Edits to a minibinder against a BolA family transcriptional regulator

Our target is a BolA family transcriptional regulator from Pseudomonadota.

Target sequence: MSDLKYIILDKIKQNIVCENVEVNNKSHLHQHHAQSPKNNNSHFEVIISSAELKKLKIVDAHKKIYTILNEEMKNIIHSLEIKIN

Starting binder: RNYARIFRNARLFRLAQMASEVLFRLTGGPSAEEQVLEFIDSPFELGDTSGVIENARNFLRELEEEDRRQ

In silico complex, binder last:
């Protein structure tokens, strides 16, 4: 319910070989007043270090993350920022 | 491929053009525009239109950051 960032983290770790991954819920930075719990999972940042992803074309690396998180992007997430180190 | 949904939206079209230019600089490949269009359009195929503009903007920002590292 309130912990979508942990679901995102787990799905990434299960599907991508990562040296490091950080998921930040930034939803509160994009609200003008208090929001219901379902609005608290609208904006996320994924910061990832992965040799697997660095071997891909940058578009393909972003698509891979979108595909892994497809159901969350469809139903819950409004904005996903992906940074690949 | 049919990318009408992108071309009908001026913001998406502009973002796609900008991302294509940056990706072309990064890769030198003639397929840069097609890759960008396919990426931006893929949420529409899944029925998800929420945040498409914002996520296209996020993608452009990451491409620009990668371009600076080159």
């Amino acid at each position: 319910m309130s912990d979508l960032k942990y679901i995102i983290l787990d799905k990434i770790k299960q599907n991508i070989v990562c040296e490091n991954v950080e998921v930040n819920n930034k939803s509160h930075l994009h609200q003008h007043h208090a929001q219901s719990p379902k609005n608290n999972n609208s904006h996320f940042e994924v910061i990832i270090s992965s040799a697997e992803l660095k071997k891909l074309k940058i578009v393909d690396a972003h698509k891979k993350i979108y595909t892994i998180l497809n159901e969350e992007m469809k139903n819950i997430i409004h904005s996903l920022e992906i940074k690949i180190n | 491929r049919n990318y009408a949904r992108i071309f009908r939206n001026a913001r998406l079209f502009r973002l796609a053009q900008m991302a294509s230019e940056v990706l072309f600089r990064l890769t030198g490949g003639p397929s840069a525009e097609e890759q960008v269009l396919e990426f931006i359009d893929s949420p529409f195929e899944l029925g998800d239109t929420s945040g498409v503009i914002e996520n296209a903007r996020n993608f452009l920002r990451e491409l620009e950051e990668e371009d600076r590292r080159q």

Nothing here is measured: every structure and every outcome is a computed prediction.

We begin with p.Gly29Glu + p.Arg61Asn. In the starting binder, our first reference, loop residue Gly29 makes no stable contact, and Arg61 in helix 4 grazes target Glu81. It would seem that the pair leaves predicted affinity much higher, and this becomes the reference. Glu29 only brushes target Lys57, Asn61 holds nothing, and binder Leu23 now meets target Ile58. Charge attraction to the lysine may help, but these contacts hardly explain so large a gain.

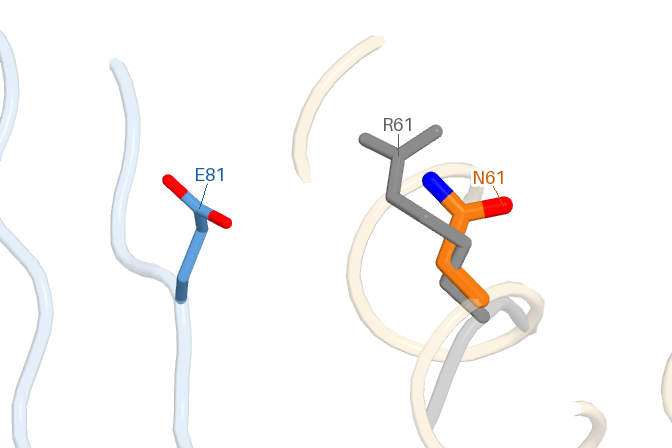
Here is p.Arg61Asn near target Glu81, with the old side chain gray, the new one orange and target residues blue. These views use one predicted model apiece and draw its polar contacts as dashes; the text goes by what most predictions agree on, which may be fewer bonds.

In p.Glu29Leu + p.Leu63His, we replace that loop glutamate and a helix 4 leucine resting on target Ile58. This binder is predicted to bind far less avidly than the reference. It cannot be placed reliably, so we have no new contacts to read. Polar histidine may suit the isoleucine poorly, though the lost charge could also matter.

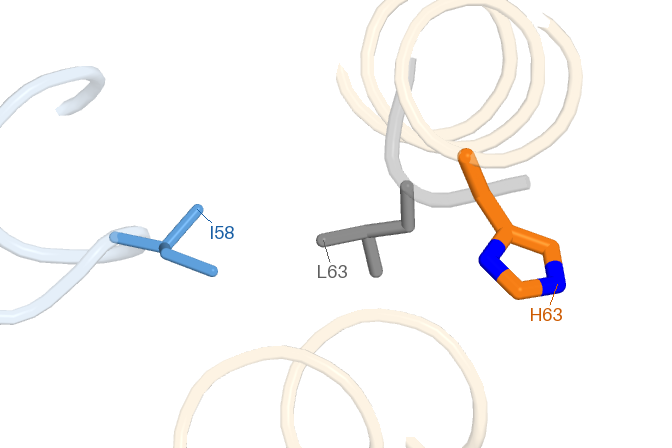
The edit p.Leu63His is overlaid on the reference pose beside target Ile58.

Now take p.Gln35Asn + p.Glu54Arg. Gln35 in helix 3 lies against target Val59, while Glu54 in helix 4 hydrogen-bonds to target His43, His78 and Ser79. With the reference as the baseline, the pair sharply lowers computed affinity. Asn35 keeps its contact, but Arg54 loses all three bonds, and binder Asn55 loses its bond to target Tyr66. Arginine probably cannot replace a hydrogen-bond acceptor here.

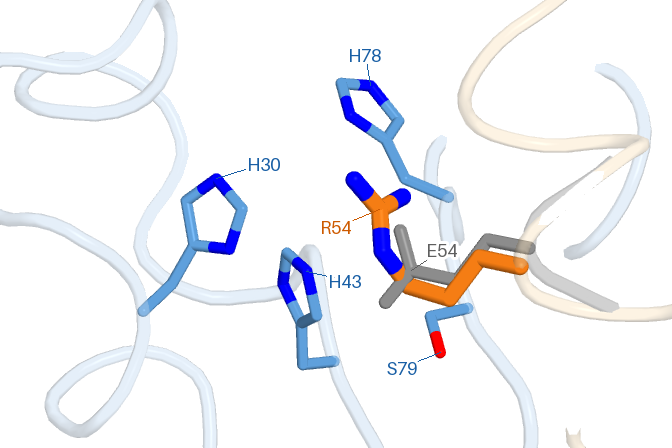
We see p.Glu54Arg among target His30, His43, His78 and Ser79.

With p.Leu23Asp + p.Ser50Ala, we change a helix 2 leucine touching target Ile58 and a helix 4 serine hydrogen-bonded to target His78. Predicted affinity would seem to end up much lower. Both interactions go, and helix 3 sits differently: binder Phe39 leaves target Val59 and Lys63, and binder Glu38 approaches the likewise negative target Asp60. Either edit could be responsible.

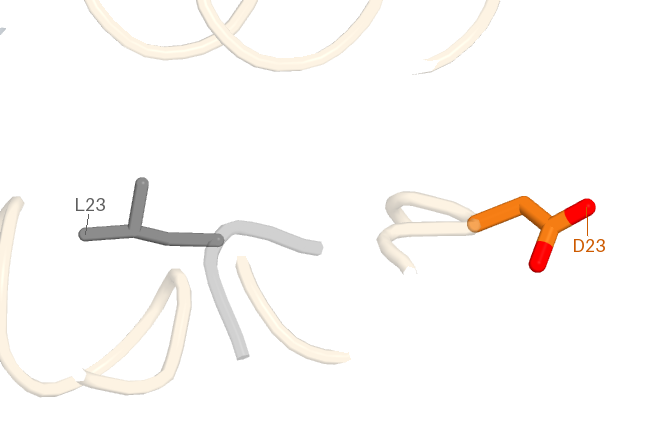
This view shows p.Leu23Asp, with the old binder overlaid on the new pose and no target residue near enough to draw.

Consider p.Pro43Leu + p.Glu66Gln. Neither Pro43 in helix 3 nor Glu66 in helix 4 has a lasting target contact in the reference. The edited binder is expected to bind more avidly, and it becomes the reference. Leu43 and binder Leu46 settle against target Tyr66, and Gln66 hydrogen-bonds to the backbone of target Ile84. Both the nonpolar cover on the ring and the amide's ability to donate a hydrogen bond plausibly contribute.

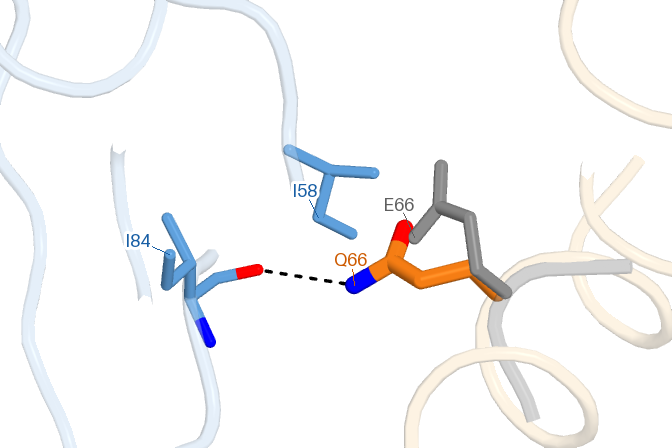
The edit p.Glu66Gln appears with target Ile58 and Ile84.

We turn to p.Leu23Val + p.Asp48Thr. Leu23 now just skims target Ile58 and Val59, and loop residue Asp48 shares a backbone hydrogen bond with target Met73. Against the reference, the pair greatly lowers modelled affinity. Thr48 leans on target Met73 and Lys74, Val23 loses touch, and binder Phe39 and Glu38 shift as they do in the Asp23 variant. That echo suggests a large hydrophobic residue at binder position 23 helps seat helix 3.

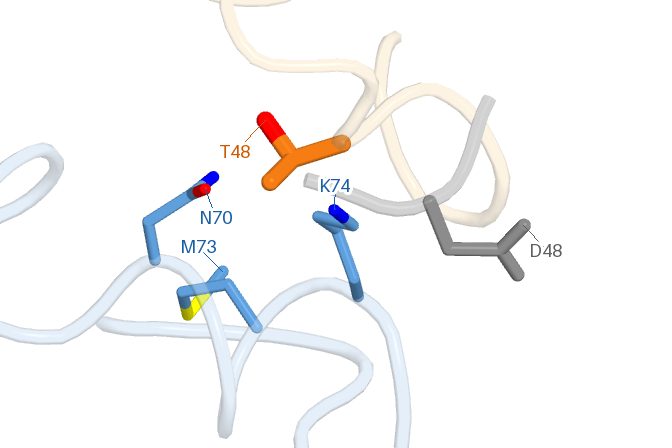
Here p.Asp48Thr is drawn with target Asn70, Met73 and Lys74.

In helix 3, p.Leu43Phe + p.Glu45Asp changes the leucine on target Tyr66 and a glutamate grazing target Asn70 and Lys74. It would seem that predicted affinity stays about where it was, so we keep the reference. Phe43 still covers the tyrosine and Asp45 stays peripheral, suggesting that a ring can do the leucine's job.

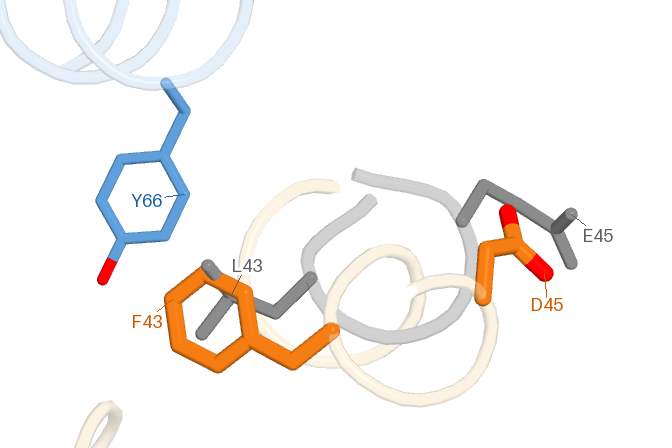
We see p.Leu43Phe + p.Glu45Asp with target Tyr66.

Next comes p.Ala4Lys + p.Gly51Ser. Ala4 in helix 1 has no target partner, and Gly51 in helix 4 scarcely reaches target His78. This binder is predicted to bind about as avidly as the reference. Lys4 stays unengaged, while Ser51 hydrogen-bonds to that histidine's backbone. Perhaps the bond only repays the cost of displacing water.

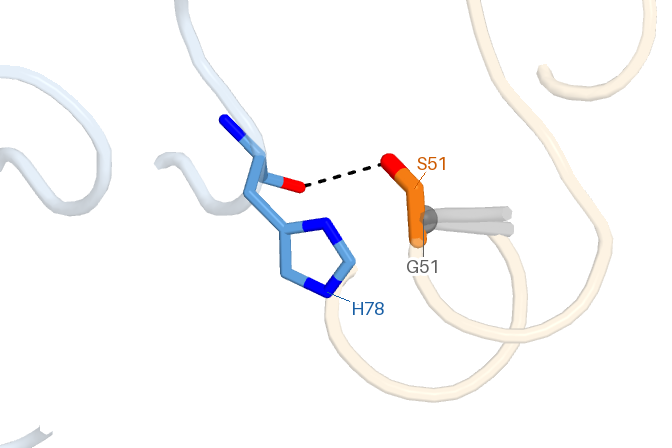
The edit p.Gly51Ser sits beside target His78.

Back in helix 3, p.Gln35Ile + p.Ser42Pro replaces the glutamine on target Val59 and a serine brushing target Lys63. Relative to the reference, the pair keeps computed affinity near baseline. Ile35 retains the valine contact, and Pro42 makes none. Since asparagine makes that contact too, it appears undemanding.

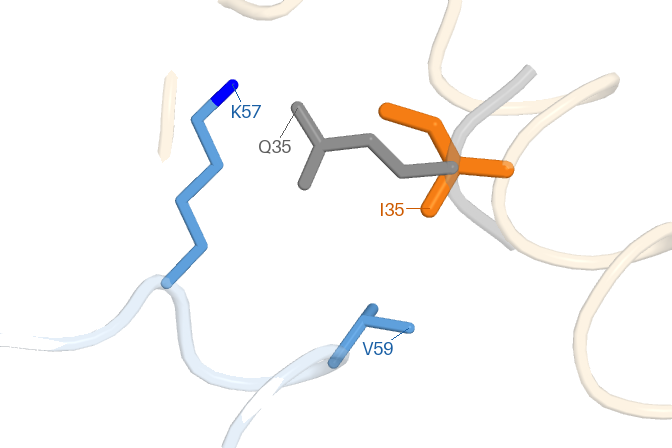
This is p.Gln35Ile with target Lys57 and Val59.

In helix 4, p.Phe59His + p.Gln66Trp changes a phenylalanine lying on target Val59 and His62 and the glutamine bonded to target Ile84. These edits would seem to leave predicted affinity far lower. No dependable binding arrangement emerges. Histidine may be too polar for the site, or tryptophan too bulky to replace the amide.

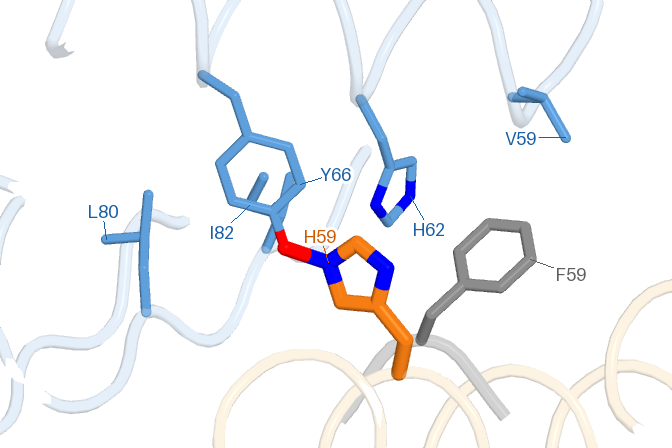
Target Val59, His62, Tyr66, Leu80 and Ile82 are shown around p.Phe59His.

With p.Leu23Phe + p.Glu29Asp, we revisit two light contacts, Leu23 with target Ile58 and Val59, and Glu29 with target Lys57. The binder is expected to bind about as avidly as the reference. Phe23 rests on target Lys57 and Val59, and Asp29 forms a salt bridge with that lysine. Preserving hydrophobic bulk and negative charge may be enough.

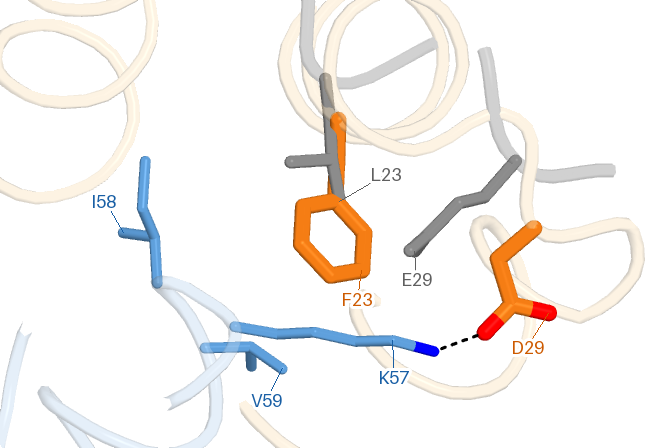
Here are p.Leu23Phe + p.Glu29Asp with target Lys57, Ile58 and Val59.

Now consider p.Leu43Phe + p.Phe59Tyr, where the leucine covers target Tyr66 and the phenylalanine meets target Val59 and His62. Taking the reference as baseline, the pair steeply lowers predicted affinity. The binder's placement is uncertain. Because Phe43 is tolerated in an earlier variant, suspicion falls on Tyr59, whose hydroxyl may be hard to bury.

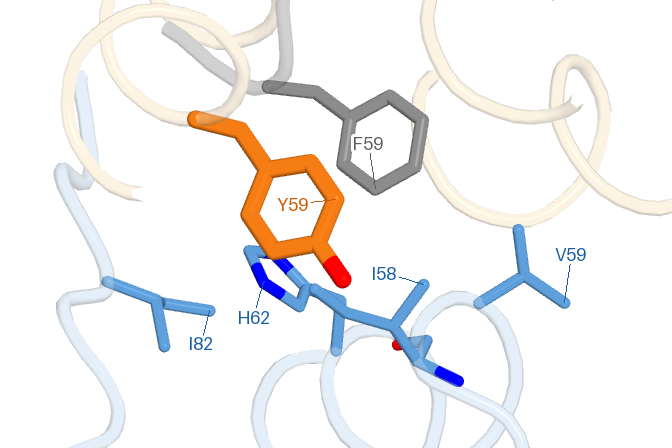
The edit p.Phe59Tyr is overlaid on the reference pose with target Ile58, Val59, His62 and Ile82.

The variant p.Leu43Met + p.Glu45Met again replaces the leucine on target Tyr66 and the glutamate near target Asn70 and Lys74. Modelled affinity would seem essentially unchanged. Met43 lies on the tyrosine, and Met45 only skims the lysine. Apparently several hydrophobic shapes can serve at binder position 43.

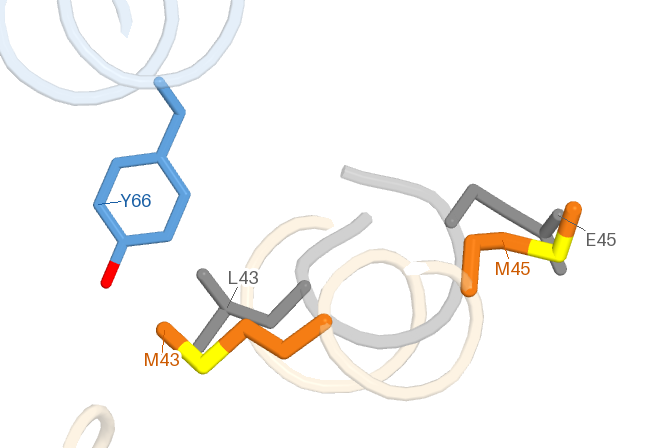
Target Tyr66 is drawn with p.Leu43Met + p.Glu45Met.

In p.Glu29Asp + p.Phe59Leu, we shorten the acid near target Lys57 and replace the ring on target Val59 and His62. This binder should, by prediction, bind about as avidly as the reference. Asp29 forms its salt bridge, and Leu59 keeps the histidine contact. Set beside the histidine and tyrosine variants, this suggests binder position 59 needs nonpolar character more than aromaticity.

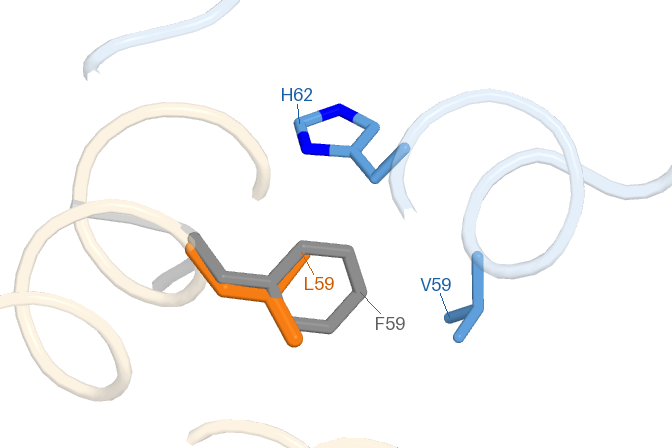
We see p.Phe59Leu beside target Val59 and His62.

Take p.Gly51Ser + p.Glu54Asp. Gly51 grazes target His78, and Glu54 bonds to target His43, His78 and Ser79. Compared with the reference, the pair holds computed affinity roughly level. Asp54 keeps only the bond to target His78, while Ser51 bonds to that residue's backbone. A shorter acid seems acceptable, though the serine may be compensating.

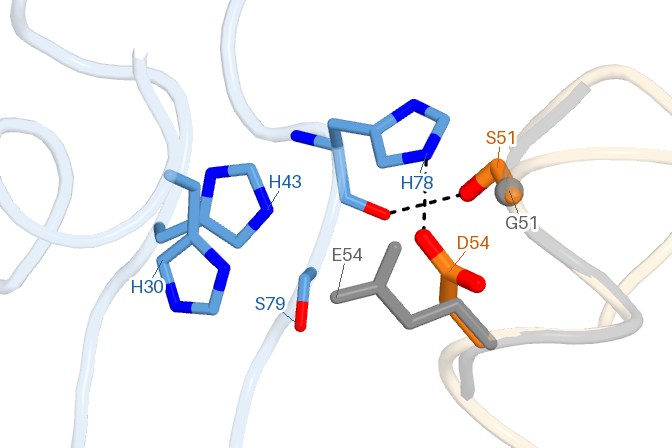
Here p.Gly51Ser + p.Glu54Asp appear with target His30, His43, His78 and Ser79.

The variant p.Asn58Glu + p.Gln66Glu replaces two helix 4 amides. Asn58 bonds to target Ser79 and the backbone of target Leu80, and Gln66 to the backbone of target Ile84. It would seem that the pair leaves predicted affinity lower. Those bonds disappear, and Glu58 sits against target Glu81. Lost hydrogen-bond donors and charge repulsion are the likely costs.

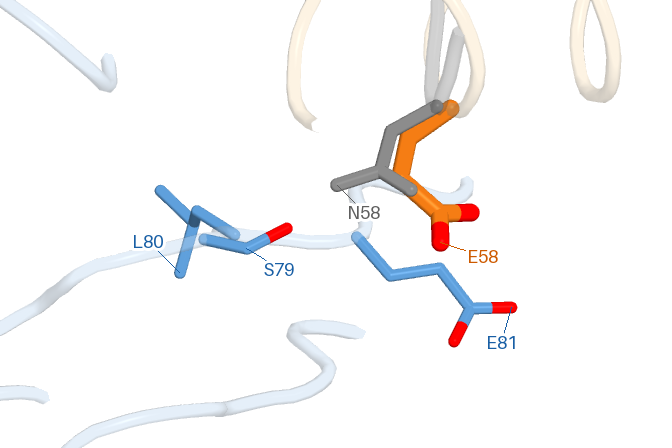
The edit p.Asn58Glu is shown with target Ser79, Leu80 and Glu81.

In the loops, p.Ser31Glu + p.Gly47Gln changes a serine brushing target Lys57 and a glycine lightly touching target Asn70, Met73 and Lys74. The binder is predicted to bind about as avidly as the reference. Glu31 finds no partner, while Gln47 bonds to the backbones of target Met73 and Ile77. Binder Leu46 and Asp48 lose their backbone bonds, so this may be an even trade.

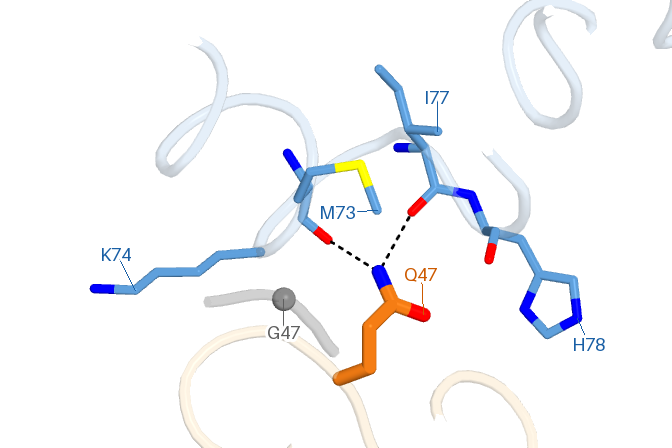
This is p.Gly47Gln among target Met73, Lys74, Ile77 and His78.

Now take p.Phe39Asp + p.Asp48Phe. Phe39 in helix 3 nestles among target Val59, His62, Lys63 and Tyr66, and Asp48 has its backbone bond to target Met73. With the reference as the baseline, the pair drastically lowers predicted affinity. There is no trustworthy complex to inspect. Burying a charge in place of the ring is probably costly, but Phe48 may share the blame.

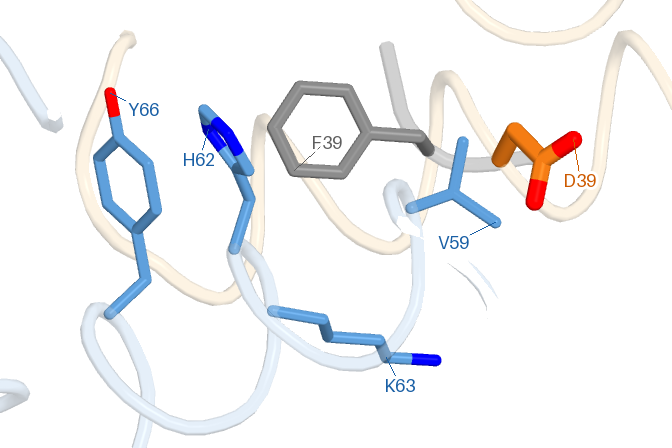
The edit p.Phe39Asp is overlaid on the reference pose with target Val59, His62, Lys63 and Tyr66.

The best design overall therefore carries p.Gly29Glu + p.Pro43Leu + p.Arg61Asn + p.Glu66Gln. Its interface is confidently modelled, and its predicted affinity is far above the starting binder's.

Final binder: RNYARIFRNARLFRLAQMASEVLFRLTGEPSAEEQVLEFIDSLFELGDTSGVIENARNFLNELEEQDRRQ

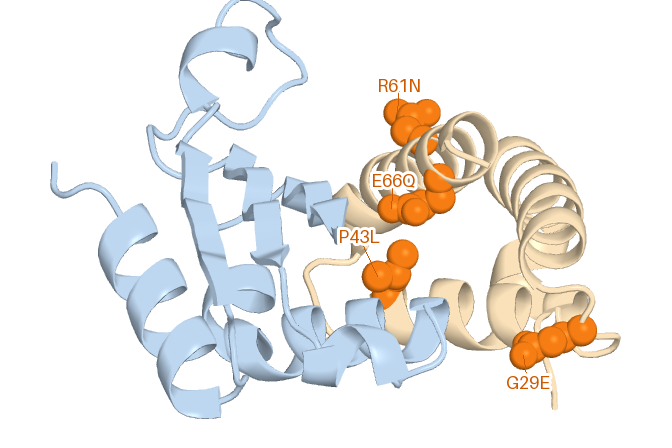
The whole final complex shows the target in pale blue, the binder in pale orange and the side chains changed from the start as orange spheres.

So what does this target want? Remembering that every edit comes paired with another, we can say the predictions favor hydrophobic side chains against the target helix running from Ile58 to Tyr66. On the binder, that means Phe39, Leu46 and Leu63, phenylalanine or leucine at 23 and 59, and leucine, phenylalanine or methionine at 43. Along the target stretch from His78 to Ile84, they favor hydrogen-bonding partners: an acid at binder position 54 and amides at 55, 58 and 66. An acid at binder position 29 suits target Lys57.

The predictions argue against polar or charged groups at binder positions 39, 59 and 63, smaller residues at 23, arginine at 54, and acids at 58 and 66 together. Extra hydrogen bonds from binder positions 47 and 51 bring no clear predicted gain.